# Nanobody variants against Primosomal replication protein N

The target is Primosomal replication protein N from Spiribacter.

Target sequence: MSNRVELTGWLVDAAELRHSPAGVPIARGLIEHESQQTEAGALRPTRFRVGVSAAGTPLAERLTDLPVGASIRVSGYMRRSRQRTPETDPIIISVSRFERLQTTE

Starting nanobody, numbered sequentially rather than by an antibody scheme: DVQLVESGGGLVQAGGSLRLSCAASGFTFSSYRMYWGRQAPGKGREWVSGISTDGDVTAYASSVKGRFTISRDNAKNTLYLQMNNLKPEDTALYYCARWNMSTNHTDYWGQGTQVTVSS

Predicted starting complex, target first:
């Protein structure tokens, strides 16, 4: 499979939990990524928001339980959101796993 | 040495306002994401609000959204929290903190400034 992504970011809105008609929990959240990347020997600051989606137990509930401001590393694959037309739907990360990087103590 | 020094706390009546400041020194302030946290007596620490390196992205805990505004002045190495319409449940020790994006953890925080909201 050649569609794999790992990204760190912080949760900028509370994740929302919904259920499919089949009763599968689906959580959706929004993370902000900031980093410095190197391209052709120069530093390139990189910042963007991306939606994350997690389906199934316990992954969806774990994502929903994250507080706003939590920093996480997500792993999964990229896809378009199914909420709009295919040409304009935002690219999101369909999460297979994530870890919290640090609590605020 | 990295230092974060909070000020602007105090006693205020419910419905009142306070503006907190966090003076940063010993590092390149504009390179770090910053946040405010708070700790009420008998409770764990709560993340309150965060801000991106250049100030363009902000986020708020649901309990303060619409009432608090985070901002930063990178030329003055200062982080701010404008707190409006204060409530007794906002009573806490407020601290600023530095997020290290290279190590992915909070690496410095200040001693905090006390905010007490009377009813």
């Amino acid at each position: 499979m050649s569609n794999r992504v790992e990204l760190t970011g912080w949760l900028v809105d509370a994740a929302e939990l919904r259920h499919s008609p089949a009763g599968v929990p689906i959580a959706r959240g929004l993370i902000e990524h900031e980093s410095q990347q190197t391209e052709a020997g120069a530093l390139r600051p990189t910042r963007f928001r991306v939606g994350v989606s997690a389906a199934g137990t316990p992954l969806a509930e774990r994502l929903t339980d994250l507080p706003v401001g939590a920093s996480i590393r997500v792993s999964g694959y990229m896809r378009r959101s199914r909420q709009r037309t295919p040409e304009t739907d935002p690219i999101i990360i369909s999460v297979s796993r994530f870890e919290r990087l640090q609590t605020t103590e | 040495d990295v230092q974060l020094v909070e000020s602007g706390g105090g006693l205020v009546q419910a419905g009142g306002s306070l503006r907190l400041s966090c003076a940063a020194s010993g590092f390149t302030f504009s390179s770090y994401r910053m946040y405010w946290g708070r700790q009420a007596p008998g409770k764990g620490r709560e993340w309150v609000s965060g801000i991106s390196t250049d100030g363009d992205v902000t986020a708020y805990a649901s309990s303060v959204k619409g009432r608090f505004t985070i901002s930063r002045d990178n030329a003055k190495n200062t982080l701010y929290l404008q707190m409006n319409n204060l409530k007794p449940e906002d009573t806490a020790l407020y601290y600023c903190a530095r997020w290290n994006m290279s190590t992915n953890h909070t690496d410095y925080w200040g001693q905090g400034t006390q905010v007490t909201v009377s009813s």

All structures and changes in binding described here come from computation, and none has been checked by measurement.

## Trp99 to Arg and Thr106 to Ala

In the binder's CDR3 loop, Trp99 rests against target Ser71 and Gln102, while Thr106 grazes that same glutamine. Does changing them to Arg and Ala enhance binding?

Prediction: No, it greatly reduces binding. The variant has no reliable modelled placement on the target. It gives up both a broad aromatic surface and a hydroxyl group, and either loss could be responsible.

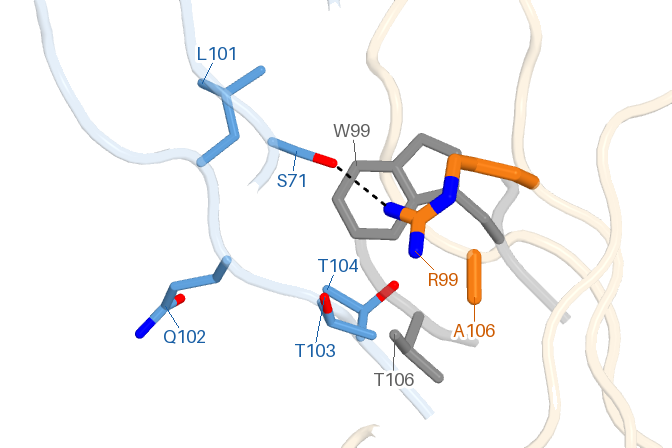
Trp99 to Arg and Thr106 to Ala near target Ser71 and Gln102, with old side chains gray, new ones orange and target residues blue. In every panel, a dashed line is a polar contact in that particular model; the discussion ignores those that don't recur across predictions.

## Thr106 to Ala

Here binder Thr106, with its light touch on target Gln102, becomes Ala alone. Should this change be avoided?

Prediction: Yes, binding drops sharply, and no convincing complex forms. Threonine appears to matter more than its slight contact explains. Since this change is so damaging alone, the previous variant says little about Arg99.

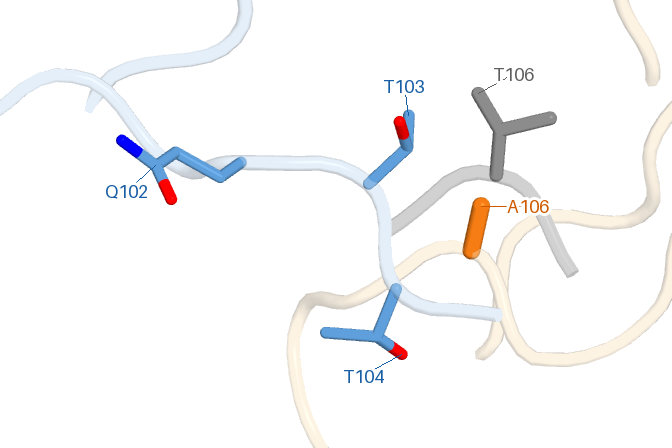
Thr106 to Ala beside target Gln102, Thr103 and Thr104.

## Gly50 to Pro

Binder Gly50, in CDR2, just brushes target Trp10. Can a variant with Pro here out-bind the best design so far, still the starting nanobody?

Prediction: No, it falls short, and its position on the target is uncertain. Proline adds bulk and restricts the backbone, either of which may be unwelcome so near the tryptophan ring.

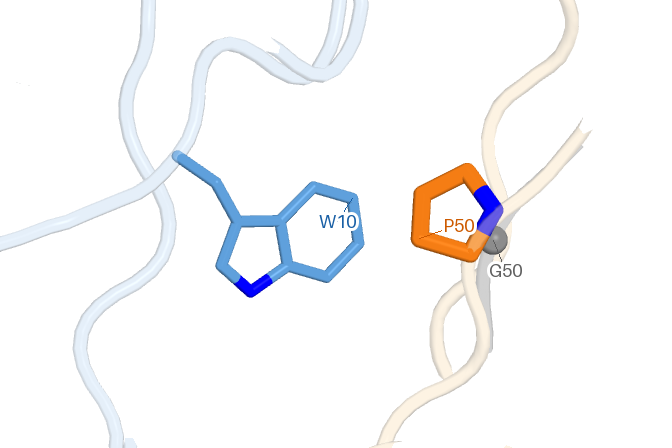
Gly50 to Pro next to target Trp10.

## Met101 to Leu

Binder Met101, in CDR3, lies against target Glu34. Does binding go down when it becomes Leu?

Prediction: No, it goes up instead, and the change is carried forward. Leucine lies against the same glutamate, so the contacts do not explain the gain. Its less flexible side chain may cost less to hold in place.

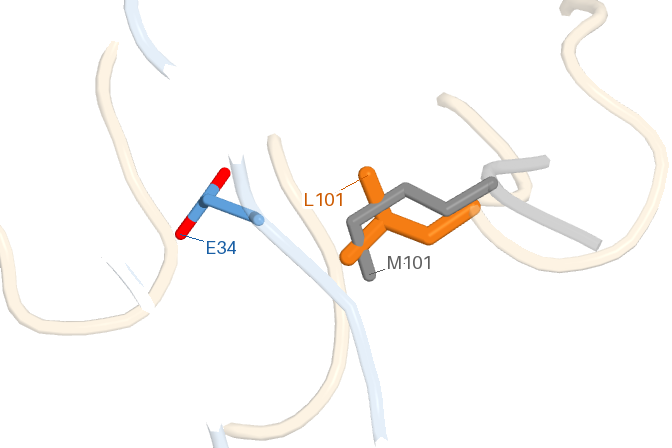
Met101 to Leu beside target Glu34.

## Arg33 to Met and Asp54 to Tyr

Binder Arg33, in CDR1, leans on target Trp10 and hydrogen-bonds to target Ser71. Binder Asp54, in CDR2, forms a salt bridge with target Arg47. Does replacing them with Met and Tyr strengthen binding?

Prediction: No, it weakens binding greatly, leaving no dependable bound structure. Both new side chains are uncharged, so lost polar pairings are a likely cause, though the two effects cannot be separated.

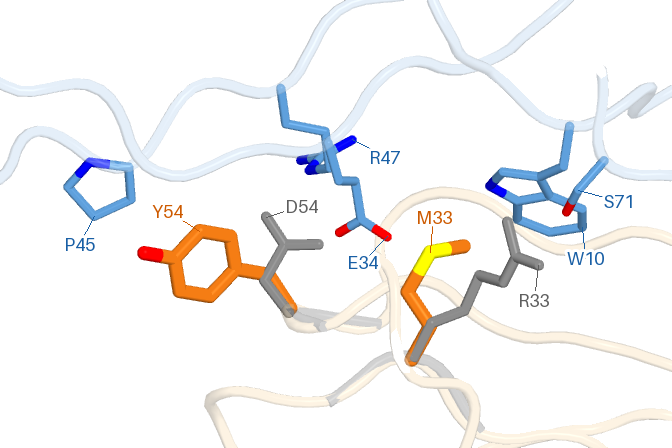
Arg33 to Met and Asp54 to Tyr, overlaid on the earlier design's pose near target Trp10, Arg47 and Ser71.

## Arg33 to Leu and Asn104 to Glu

Binder Arg33 contacts target Trp10 and Ser71, while binder Asn104, in CDR3, sits against the target's Leu101. Should the combination of Leu33 and Glu104 be avoided?

Prediction: Yes, binding drops steeply, and the variant finds no clear docking position. Leucine cannot supply arginine's hydrogen bond, and glutamate would bring a charge beside a nonpolar target side chain. Either could hurt.

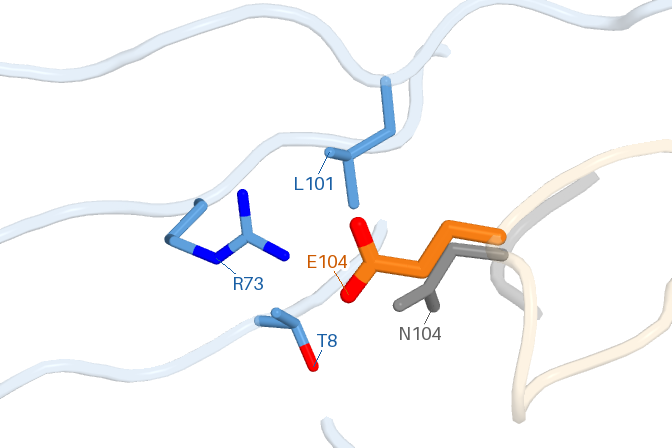
Asn104 to Glu, overlaid on the earlier pose near target Thr8, Arg73 and Leu101.

## Gly50 to Val and His105 to Tyr

Binder Gly50 lightly touches target Trp10, and binder His105, in CDR3, skims target Gln102. With Val and Tyr in their places, can the variant out-bind the best design so far?

Prediction: No, it falls far short, with no trustworthy placement. Together with the proline result, this suggests there is little room at position 50, although Tyr105 may share the blame.

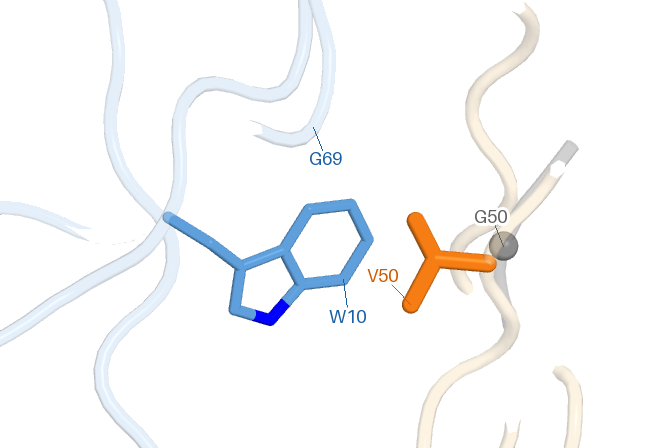
Gly50 to Val near target Trp10 and Gly69.

## Ser52 to Asn and His105 to Arg

Binder Ser52, in CDR2, makes only glancing contact with target Trp10, Glu34 and Arg47, as binder His105 does with target Gln102. After they become Asn and Arg, does binding go down?

Prediction: No, it rises greatly, and both changes join Leu101 in the best design so far. Asn52 presses against target Glu32 and hydrogen-bonds to it, while Arg105 still only skims target Gln102. Nearby, binder Asp54 gains packing against target Arg47, and binder Val57 trades target Trp10 for Val12 and Arg49.

Asparagine's amide plausibly reaches a carboxylate that the shorter serine cannot. Neither change is tested alone, however, so the credit belongs to the pair.

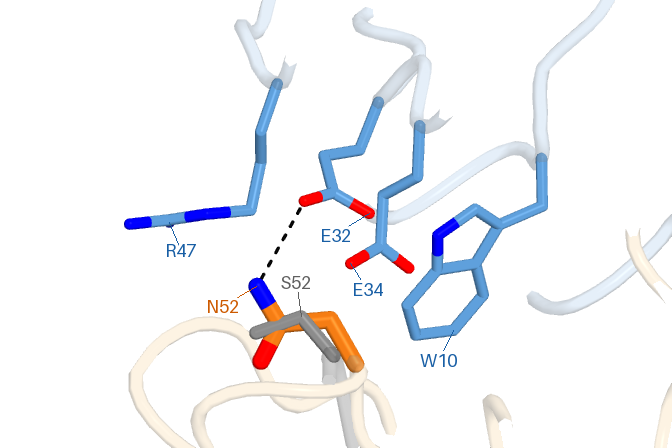
Ser52 to Asn among target Trp10, Glu32, Glu34 and Arg47.

## Asn52 to Glu and Asn104 to Met

Binder Asn52 now hydrogen-bonds to target Glu32, and binder Asn104 meets target Leu101. Does changing them to Glu and Met improve binding?

Prediction: No, binding is much reduced, and the bound arrangement is unresolved. Glu52 would replace a hydrogen-bond donor with a negative charge facing another, so repulsion is plausible. The effect of Met104 alone is unknown.

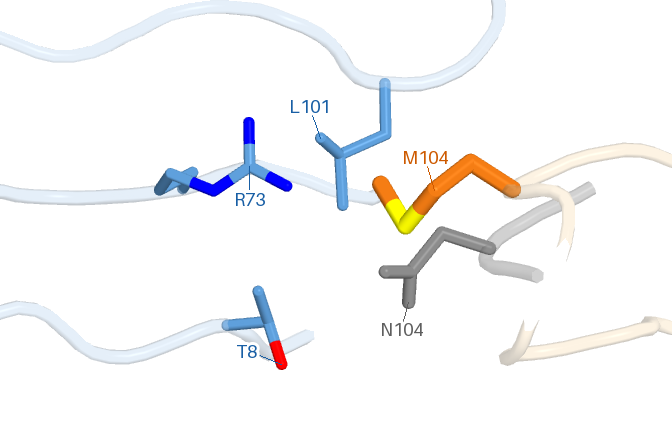
Asn104 to Met, overlaid on the earlier pose near target Thr8, Arg73 and Leu101.

## Tyr35 to Lys

Binder Tyr35, in CDR1, has no lasting contact with the target. Should changing it to Lys be avoided?

Prediction: Yes, binding drops. Lys35 only grazes target Glu105, while the binder's framework residue Trp47 gains contact with that glutamate and loses its packing against target Trp10. Tyrosine may therefore act indirectly, propping Trp47 in position.

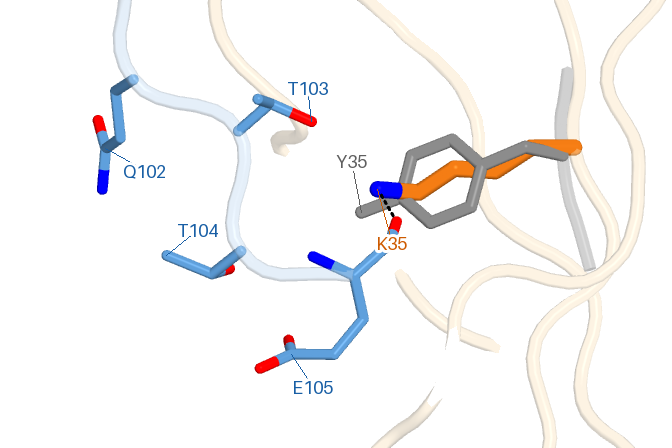
Tyr35 to Lys near target Gln102 and Glu105.

## Leu101 to Val and Thr106 to Ala

Binder Leu101 rests on target Glu34. In the best design so far, binder Thr106 hydrogen-bonds to target Gln102 through both backbone and side chain. Can a variant with Val101 and Ala106 out-bind that design?

Prediction: No, it falls far behind and yields no credible complex. Ala106 lacks the bonding hydroxyl and is already costly alone in the starting design, so it could account for the loss. The shorter valine cannot be judged separately.

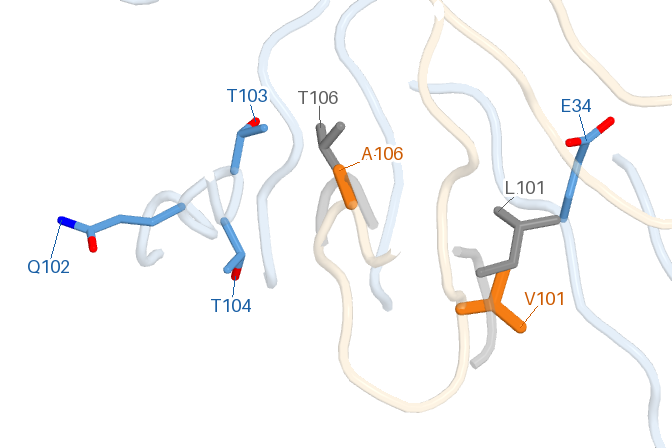
Leu101 to Val and Thr106 to Ala near target Glu34 and Gln102.

## Trp99 to Tyr

Binder Trp99 lies across target Ser71 and Gln102. Does binding fall when it becomes Tyr?

Prediction: No, it stays about level, and Trp99 is retained. Tyr99 touches target Ser71 and adds a hydrogen bond to it, but no longer packs against Gln102. Binder Tyr35 and Thr106 gain hydrogen bonds to the backbone of target Thr103, while Thr106 loses its backbone bond to target Gln102. With this smaller aromatic ring, gains and losses seem to cancel.

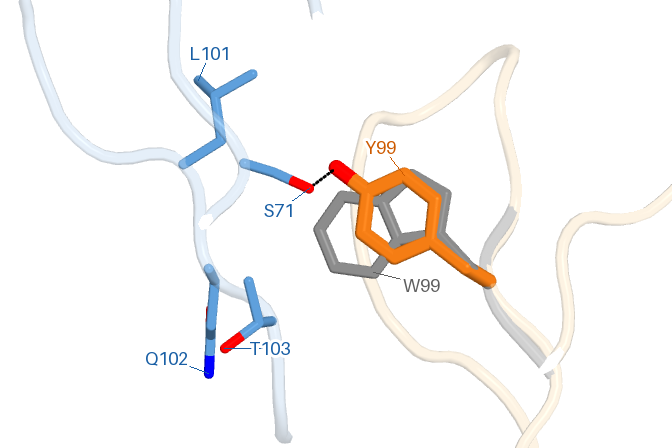
Trp99 to Tyr beside target Ser71, Gln102 and Thr103.

## Arg33 to Tyr and Tyr35 to Phe

Binder Arg33 engages target Trp10 and Ser71, whereas binder Tyr35 has no consistent target partner. Does the variant with Tyr33 and Phe35 enhance binding?

Prediction: No, it reduces binding severely, with no well-defined fit. A rigid ring at position 33 may be unable to pack and hydrogen-bond as flexible arginine does. Losing the hydroxyl at position 35 could also contribute.

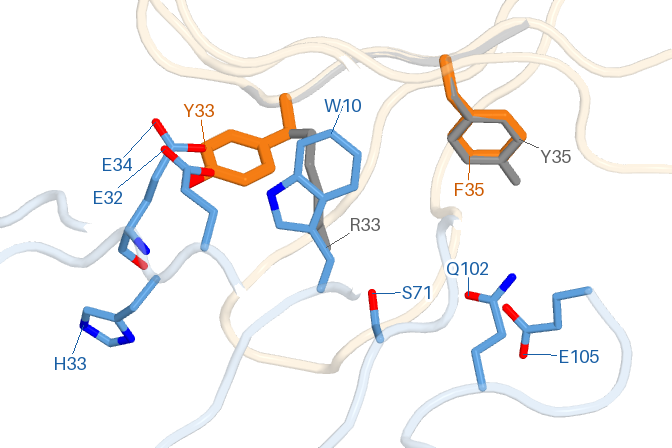
Arg33 to Tyr and Tyr35 to Phe, overlaid on the earlier pose near target Trp10, Ser71 and Glu105.

## Thr53 to Gly and Asp56 to Asn

In the binder's CDR2, Thr53 sits against target Glu34 and holds it with backbone and side-chain hydrogen bonds. Binder Asp56 forms a salt bridge with target Arg47. Should changing them to Gly and Asn be avoided?

Prediction: Yes, binding drops a long way. Gly53 merely brushes target Glu34 and Arg47, and Asn56 keeps no stable contact. Binder Ser30 gains a backbone hydrogen bond to target Arg47, and binder Arg33 a salt bridge with target Glu34, but these apparently cannot make up for the missing hydroxyl and negative charge.

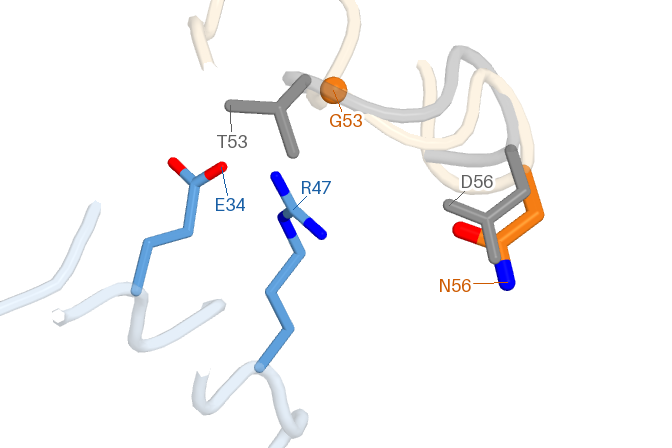
Thr53 to Gly and Asp56 to Asn beside target Glu34 and Arg47.

## Val57 to Gln

Binder Val57, in CDR2, nestles among target Val12, Glu32 and Arg49. Can a Gln57 variant out-bind the best design so far?

Prediction: No, it trails by a wide margin and cannot be placed reliably. Despite its two charged residues, this patch seems to suit a compact nonpolar group better than a longer, polar one.

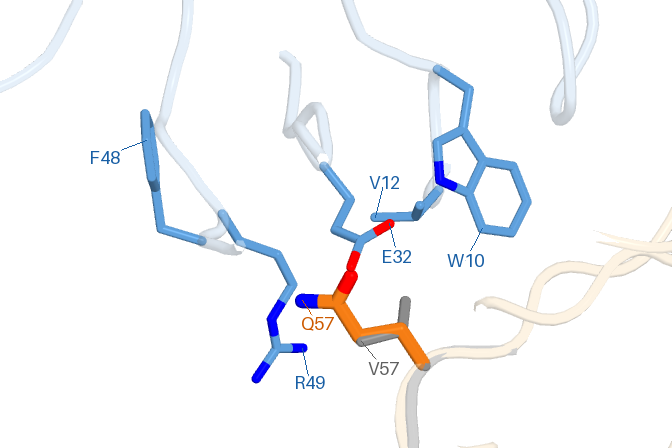
Val57 to Gln, overlaid on the earlier pose among target Val12, Glu32 and Arg49.

## Arg33 to Trp and Thr106 to Lys

Binder Arg33 spans target Trp10 and Ser71, and binder Thr106 hydrogen-bonds to target Gln102. Once they become Trp and Lys, does binding go down?

Prediction: Yes, it goes down sharply, and no settled complex emerges. A bulky indole may crowd target Trp10, while long lysine is a poor stand-in for threonine's short-reaching hydroxyl. Either might be enough.

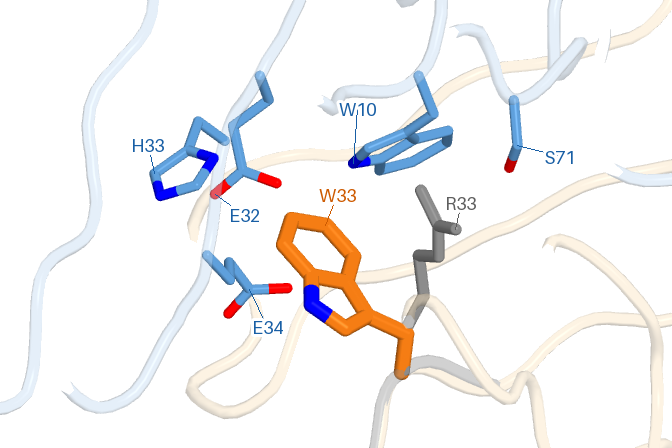
Arg33 to Trp, overlaid on the earlier pose near target Trp10, Glu34 and Ser71.

## Asn52 to Tyr and Thr53 to Met

Binder Asn52 and Thr53 hydrogen-bond to target Glu32 and Glu34, respectively. Does replacing them with Tyr and Met tighten binding?

Prediction: No, binding is far weaker, and the docking is uncertain. Two larger side chains probably disrupt the close polar fit to these glutamates, though their separate roles are untested.

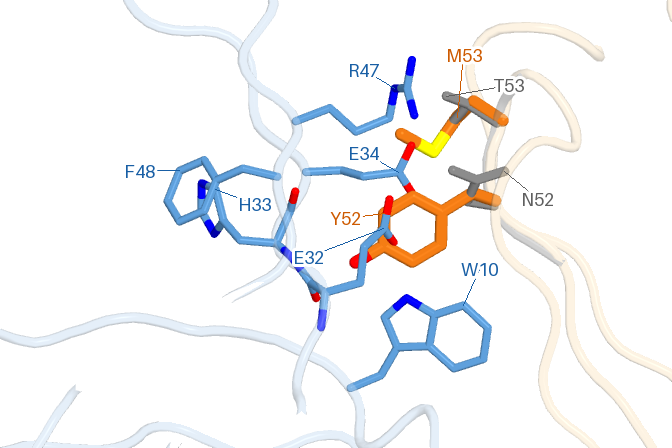
Asn52 to Tyr and Thr53 to Met, overlaid on the earlier pose near target Glu32, Glu34 and Arg47.

## Arg33 to Ile and Val57 to Tyr

Binder Arg33 touches target Trp10 and Ser71, and binder Val57 fits against target Val12, Glu32 and Arg49. Should Ile33 with Tyr57 be avoided?

Prediction: Yes, binding falls heavily, without a believable bound position. Isoleucine has no side-chain hydrogen-bond donor, and tyrosine may overfill the space that valine occupies. Both remain possible causes.

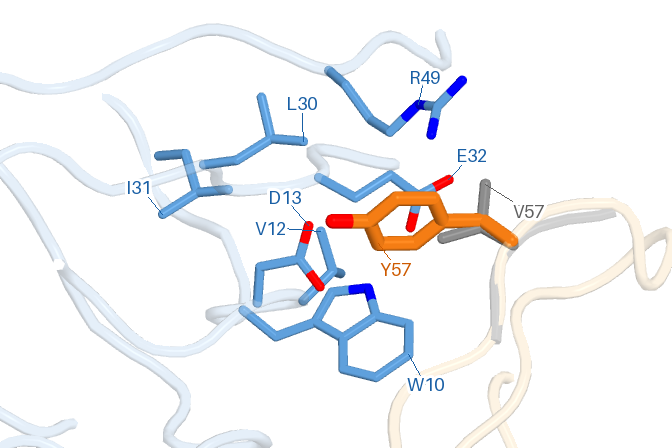
Val57 to Tyr, overlaid on the earlier pose among target Val12, Glu32 and Arg49.

## Tyr35 to Asn

Binder Tyr35 makes no persistent contact with the target. Can a variant with Asn here out-bind the best design so far?

Prediction: No, it falls far short. Asn35 also lacks a regular target partner, and binder Trp47 again loses its packing against target Trp10. Because Lys35 has the same side effect, the tyrosine ring likely supports the binding surface from within the nanobody.

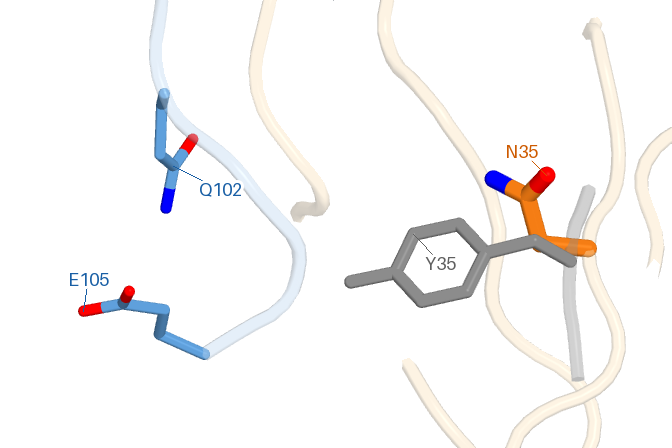
Tyr35 to Asn near target Gln102 and Glu105.

## The design with Ser52 to Asn, Met101 to Leu and His105 to Arg

The best design overall carries these three changes and is predicted to bind far better than the starting nanobody.

Final sequence: DVQLVESGGGLVQAGGSLRLSCAASGFTFSSYRMYWGRQAPGKGREWVSGINTDGDVTAYASSVKGRFTISRDNAKNTLYLQMNNLKPEDTALYYCARWNLSTNRTDYWGQGTQVTVSS

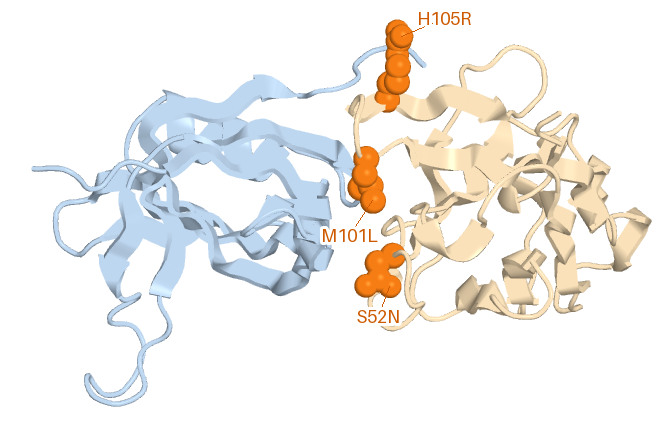
The whole final complex, with the target pale blue, the binder pale orange and the side chains that differ from the start as orange spheres.

## What this target wants from a binder

The predictions favor a CDR2 that complements the target's charged residues. Short hydrogen-bond donors, binder Asn52 and Thr53, meet target Glu32 and Glu34, while acidic Asp54 and Asp56 pair with target Arg47. Compact nonpolar Val57 and Ala59 cover target Val12, and the binder's framework Lys65 forms a salt bridge with target Asp13.

Around target Trp10, the favored binder keeps aromatic Trp47, tiny Gly50 and Arg33, which also bonds to target Ser71. Binder Tyr35 appears to brace this surface. Every variant that replaces Arg33 is predicted to bind far worse, although each also carries a second change.

In CDR3, the predictions favor Leu over Met at binder position 101, against target Glu34, and accept either Trp or Tyr at position 99, against target Ser71. Binder Asn104 lies on target Leu101, and binder Thr106 hydrogen-bonds to target Gln102. Binder Asn52 and Arg105 are supported as a pair, with only Asn52 making close contact.

The predictions argue against adding bulk at binder positions 50 and 57, facing target Glu32 with an acid, stripping the polar groups from CDR2, or removing the hydroxyl of Thr106. They also caution against treating a residue as free to change just because, like binder Tyr35, it makes little direct contact with the target.